# Residue replacements in a minibinder against a dCMP deaminase family protein

The target is a dCMP deaminase family protein from a Neisseriaceae bacterium.

Target sequence: MEYQQKWDQRLLDMAQFVSGWSKDPSTQVGAVIVDEDNRIVSVGYNGFAKKVKDCKNRLNNRDIKYKMIVHGEINAILFANKSTKGCTLYTYPFMPCSNCAPIIINSGIKRVVSYLDNNPRWTESFKLSTEQFSEAEVELILVERKKS

Starting minibinder sequence: MSEKTFEEFLEFYEERAKKLNLPEDYELSEEQKEIIKEAIKNAKSSEDILKFAVEYFKGLKHPEDMGPKAQSIYTIIGALLKAADFIEELEEKQ

All structures and effects on binding described here are computed, not measured.

## p.Glu64Gln

In the binder's loop between helices 3 and 4, p.Glu64Gln is predicted to be harmless but brings no gain. Glutamate hydrogen-bonds to target Tyr45 and rests against Phe79. Glutamine stays beside Phe79, bonds to the Tyr45 backbone and reaches Asn75, suggesting that the charge is dispensable. The starting design remains the current lead.

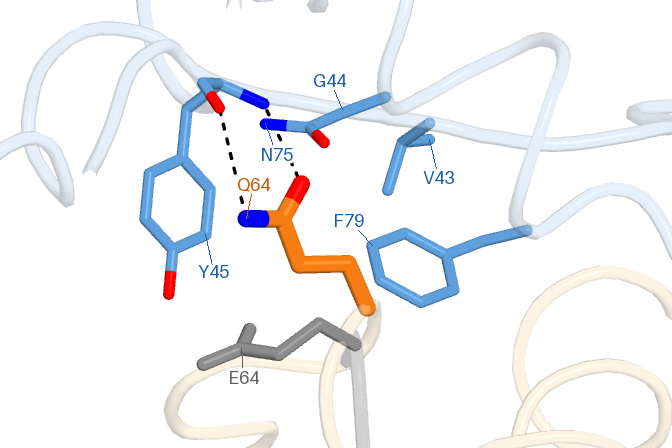
p.Glu64Gln with the old side chain gray, the new one orange, and target Val43, Gly44, Tyr45, Asn75 and Phe79 blue. Here and below, any dashes link polar atoms that lie close in one sampled model; some don't hold up in repeat predictions, and the text doesn't count them.

## p.Asp85Leu

The design carrying p.Asp85Leu, in helix 4, comes out far behind in the prediction and is dropped. Aspartate forms salt bridges with target Lys6 and Arg10, hydrogen-bonds to Tyr3 and lies against Trp7. Leucine cannot supply those polar interactions, which may explain why the complex can no longer be modelled with confidence.

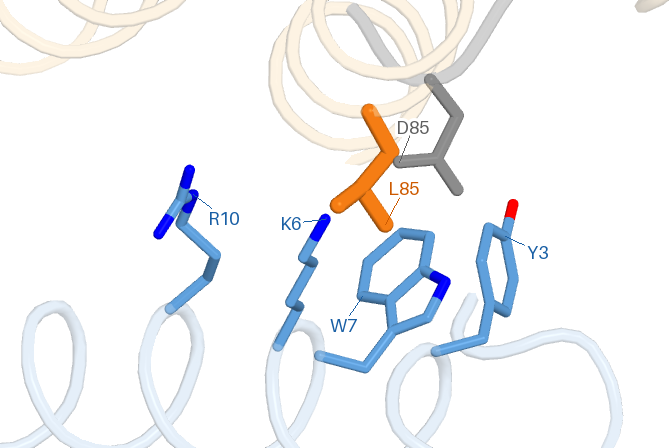
p.Asp85Leu with target Tyr3, Lys6, Trp7 and Arg10.

## p.Pro68Ile

Also in helix 4, p.Pro68Ile is computed to be unfavorable and is discarded. Proline only grazes target Asn81, and isoleucine finds no lasting partner. Nearby, binder Pro63 leaves target Val43 and binder Glu64 loses its bond to Tyr45, so proline's rigid ring may help position the preceding loop.

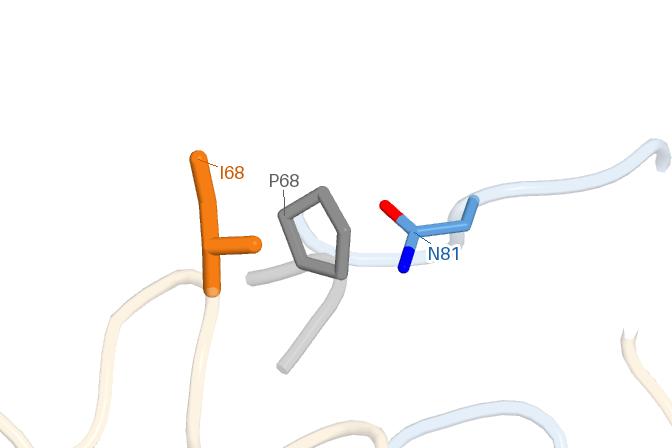
p.Pro68Ile with target Asn81.

## p.Val54Lys

With p.Val54Lys, in helix 3, the design comes out ahead in the prediction and becomes the current lead. Valine makes no consistent contact, whereas lysine forms a salt bridge with target Asp13 and lies along Met14 and Phe17. A long hydrocarbon stem with a positive tip plausibly suits this hydrophobic surface with its acidic edge.

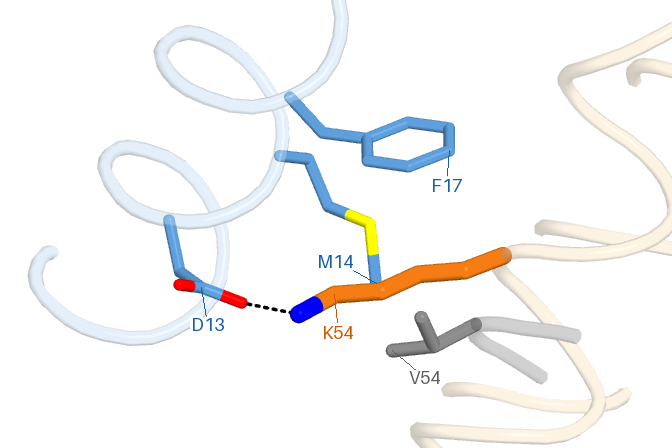
p.Val54Lys with target Asp13, Met14 and Phe17.

## p.Asp65Glu

The loop replacement p.Asp65Glu is predicted to be harmful and is not kept. Neither acid holds a stable target contact in this comparison, so local contacts do not explain the result. The cost may be indirect, since binder Lys54 loses target Asp13 and Met14, and binder Phe57 loses Ile40.

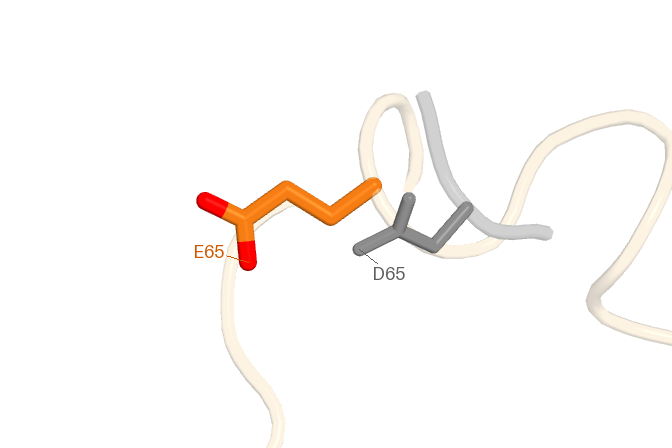
p.Asp65Glu, with no target residue near enough to be drawn.

## p.Arg16Gln and p.Ala53Gly

Together, p.Arg16Gln in helix 1 and p.Ala53Gly in helix 3 are computed to be strongly unfavorable, and both are dropped. Glutamine gives up arginine's salt bridge with target Asp37 and merely brushes Arg39. Glycine loses alanine's faint contact with target Met14 and may loosen the helix. Either change could be responsible.

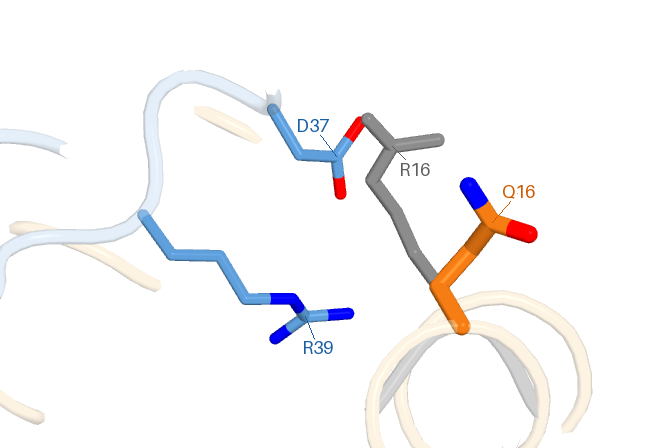
p.Arg16Gln with target Asp37 and Arg39, the old binder superimposed on the new arrangement.

## p.Ala53Asp

On its own, p.Ala53Asp falls far behind the current lead in the prediction and is discarded. Aspartate loses the light contact with target Met14, while neighboring binder Lys54 parts from Asp13 and Met14. Alanine favors helices more than aspartate or glycine does, so its role may be to support helix 3.

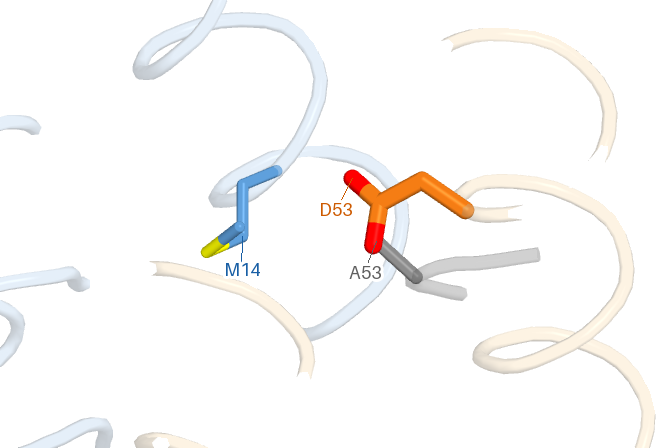
p.Ala53Asp with target Met14.

## p.Gln71Ser

Shortening a helix 4 side chain through p.Gln71Ser is predicted to be harmful, and glutamine stays. Both residues only skim target Asn81, which offers no explanation. Farther away, binder Lys54 loses its hold on target Asp13, Met14 and Phe17, perhaps because the binder sits differently.

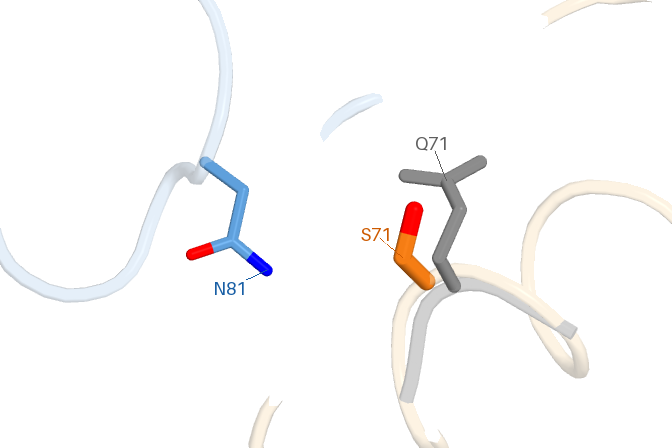
p.Gln71Ser with target Asn81.

## p.Glu64Gln and p.Gly78Asn

Combining p.Glu64Gln in the loop with p.Gly78Asn in helix 4 is computed to be favorable, and both enter the current lead. Residue 64 shifts from target Lys50 to Phe79. Where glycine had no regular partner, asparagine fits against target Arg39 and Ile40 and hydrogen-bonds to the Ile40 backbone. The earlier neutral result for p.Glu64Gln points toward asparagine, but that came from a different background, and p.Gly78Asn is never tested alone.

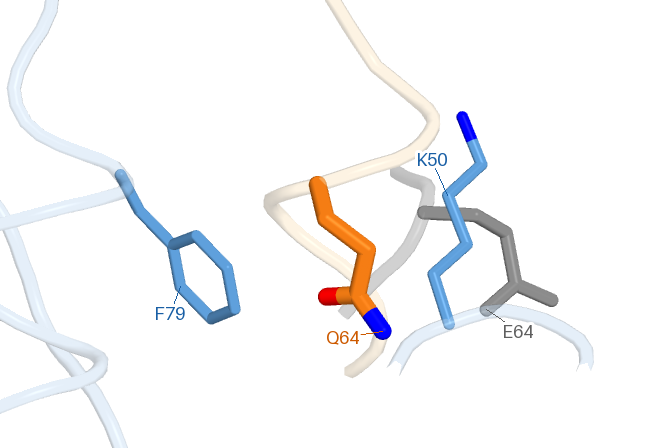
p.Glu64Gln with target Lys50 and Phe79.

## p.Glu88Asp

The helix 4 replacement p.Glu88Asp is predicted to be helpful, making this design the current lead. Aspartate keeps glutamate's salt bridges with target Lys6 and Arg10. Binder Asp85 relinquishes its own bridges to that pair, while binder Ser46 gains a hydrogen bond and Glu47 a salt bridge to Arg10. The shorter acid may allow a better arrangement around this basic patch.

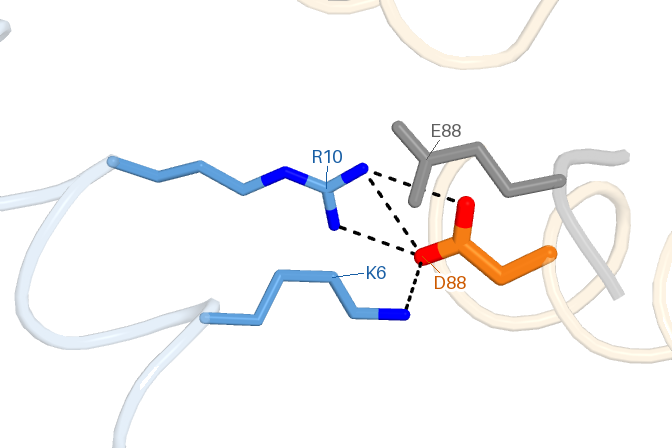
p.Glu88Asp with target Lys6 and Arg10.

## p.Leu81Phe

In helix 4, p.Leu81Phe comes out level in the prediction and is not adopted. Leucine nestles against target Trp7, Met14 and Ile40, whereas phenylalanine meets Trp7 and Leu11. The site appears to accept either hydrophobic shape without rewarding extra bulk.

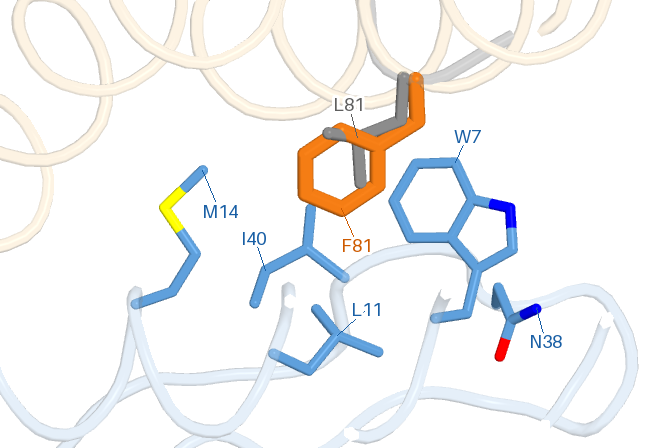
p.Leu81Phe with target Trp7, Leu11, Met14, Asn38 and Ile40.

## p.Glu47Asp

Little changes in the prediction with p.Glu47Asp, in helix 3, so the current lead stands. Glutamate's salt bridge with target Arg10 dwindles to a marginal contact with the shorter aspartate. That bridge seems dispensable, perhaps because binder Asp88 also pairs with Arg10.

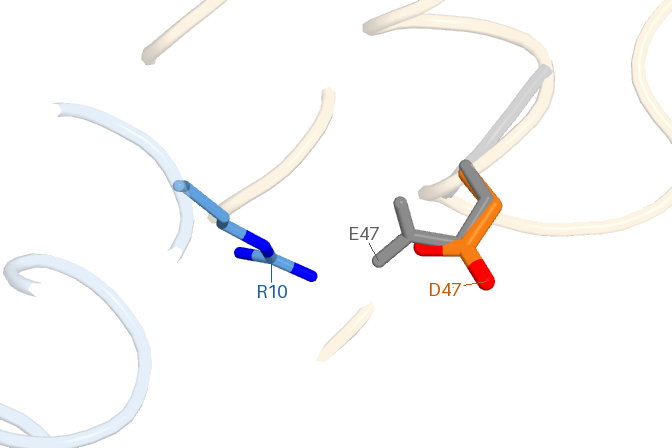
p.Glu47Asp with target Arg10.

## p.Leu22Phe

In the loop after helix 1, p.Leu22Phe is computed to be neutral and is left out. Leucine only just reaches target Asp37 and Arg39, and phenylalanine makes no persistent contact. The larger ring apparently has little to gain at this charged margin.

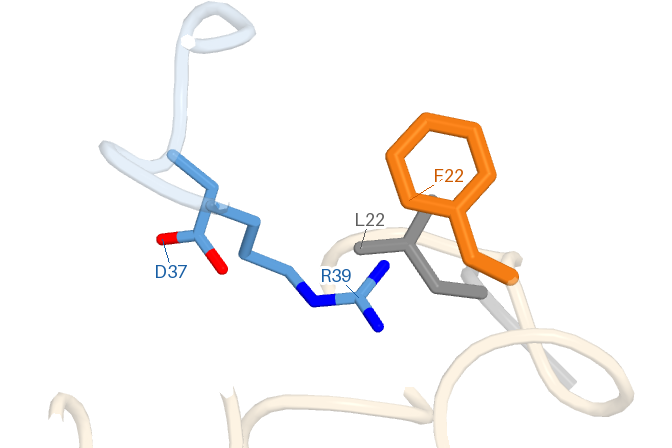
p.Leu22Phe with target Asp37 and Arg39.

## p.Pro63Val

The loop replacement p.Pro63Val is predicted to be harmless, without displacing the current lead. Proline rests on target Phe79 and valine on Val43. Exchanging one small hydrophobic contact for another plausibly leaves the balance unchanged.

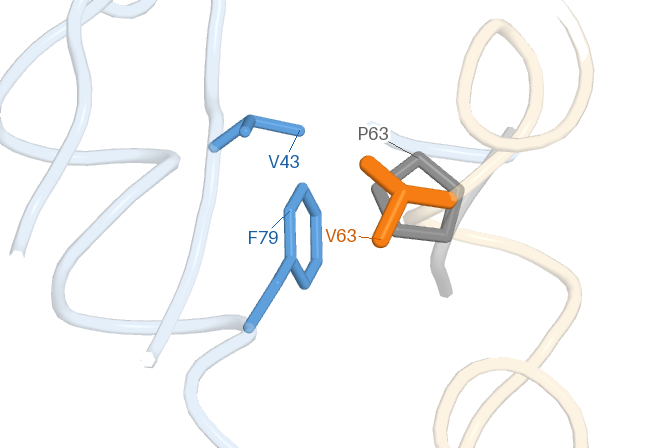
p.Pro63Val with target Val43 and Phe79.

## p.Leu22Glu and p.Asp88Asn

The design with p.Leu22Glu in the first loop and p.Asp88Asn in helix 4 comes out far behind in the prediction and is dropped. Residue 22 stays peripheral, trading slight contacts with target Asp37 and Arg39 for one with Lys82. Uncharged Asn88 forfeits the salt bridges to target Lys6 and Arg10, and binder Ser46 and Glu47 also release Arg10. The missing charge is a plausible cause, although neither replacement is isolated.

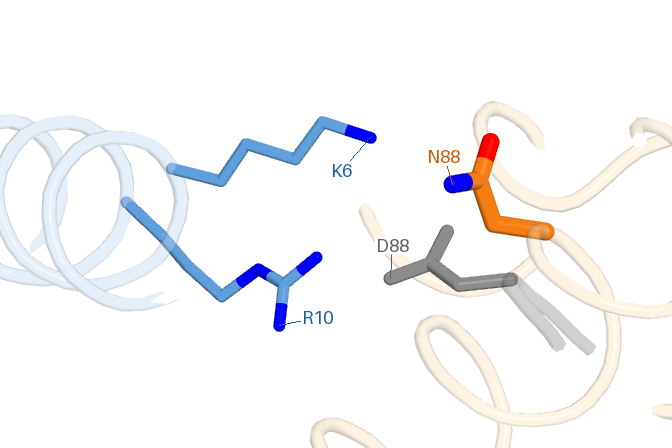
p.Asp88Asn with target Lys6 and Arg10.

## p.Leu60Phe and p.Asp65Gln

Pairing p.Leu60Phe in helix 3 with p.Asp65Gln in the following loop makes no clear computed difference, and neither is retained. Phenylalanine loses leucine's contact with target Val43, while glutamine exchanges aspartate's salt bridge to Lys50 for a glancing contact with Phe79. New contacts, including binder Lys54 with target Met14 and binder Pro63 with Trp21, may compensate.

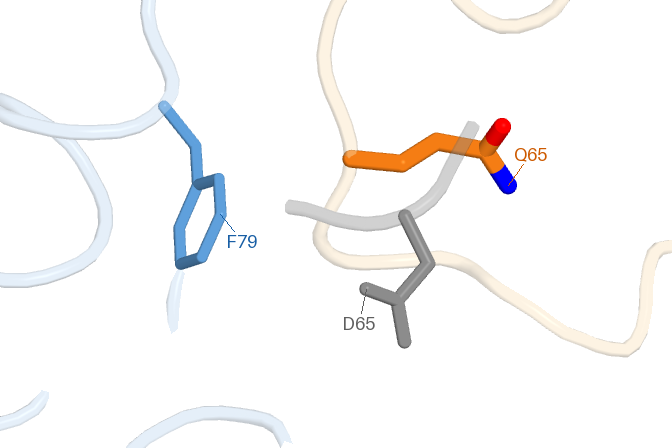
p.Asp65Gln with target Phe79, the old binder superimposed on the new arrangement.

## The final design and the target's preferences

The best design carries p.Val54Lys, p.Glu64Gln, p.Gly78Asn and p.Glu88Asp. It comes out far ahead of the starting design in the prediction, with a confidently modelled interface.

Final sequence: MSEKTFEEFLEFYEERAKKLNLPEDYELSEEQKEIIKEAIKNAKSSEDILKFAKEYFKGLKHPQDMGPKAQSIYTIINALLKAADFIDELEEKQ

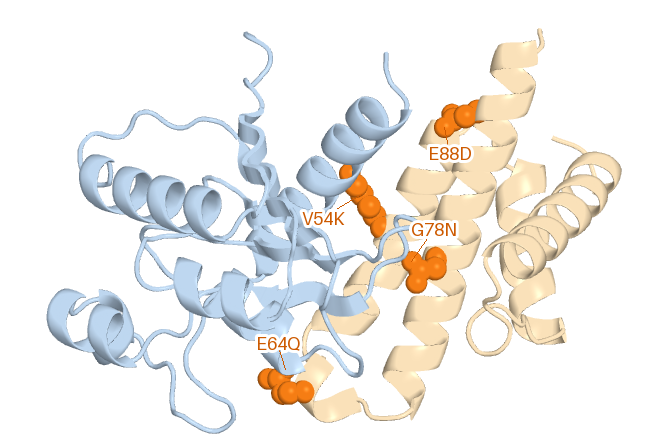
The final complex, with the target pale blue, the binder pale orange and the side chains that differ from the start as orange spheres.

The predictions favor a hydrophobic center bordered by complementary charges. Binder Phe57 covers target Met14, Phe17, Val18, Trp21 and Ile40, and binder Tyr74 lies along target Ile40 to Val43, though neither aromatic residue is varied. At binder position 81, leucine or phenylalanine suits target Trp7. Binder Asn78, introduced alongside Gln64, offers an amide to the target's Ile40 backbone.

Around this center, the predictions favor a long, positive side chain at binder position 54 for target Asp13. They also favor aspartate at 85, beside target Tyr3 and Trp7, and an acid at 88, preferably aspartate, for target Lys6 and Arg10. Binder Arg16 and Lys82 pair with target Asp37, while binder positions 47, 63 and 64 tolerate the modest changes tried.

The predictions argue against leucine at binder position 85 and aspartate at 53 and, less certainly, against removing the charge at 16 or 88 or placing glycine at 53. They also disfavor glutamate at 65, isoleucine at 68 and serine at 71, showing that residues with little direct contact can still matter.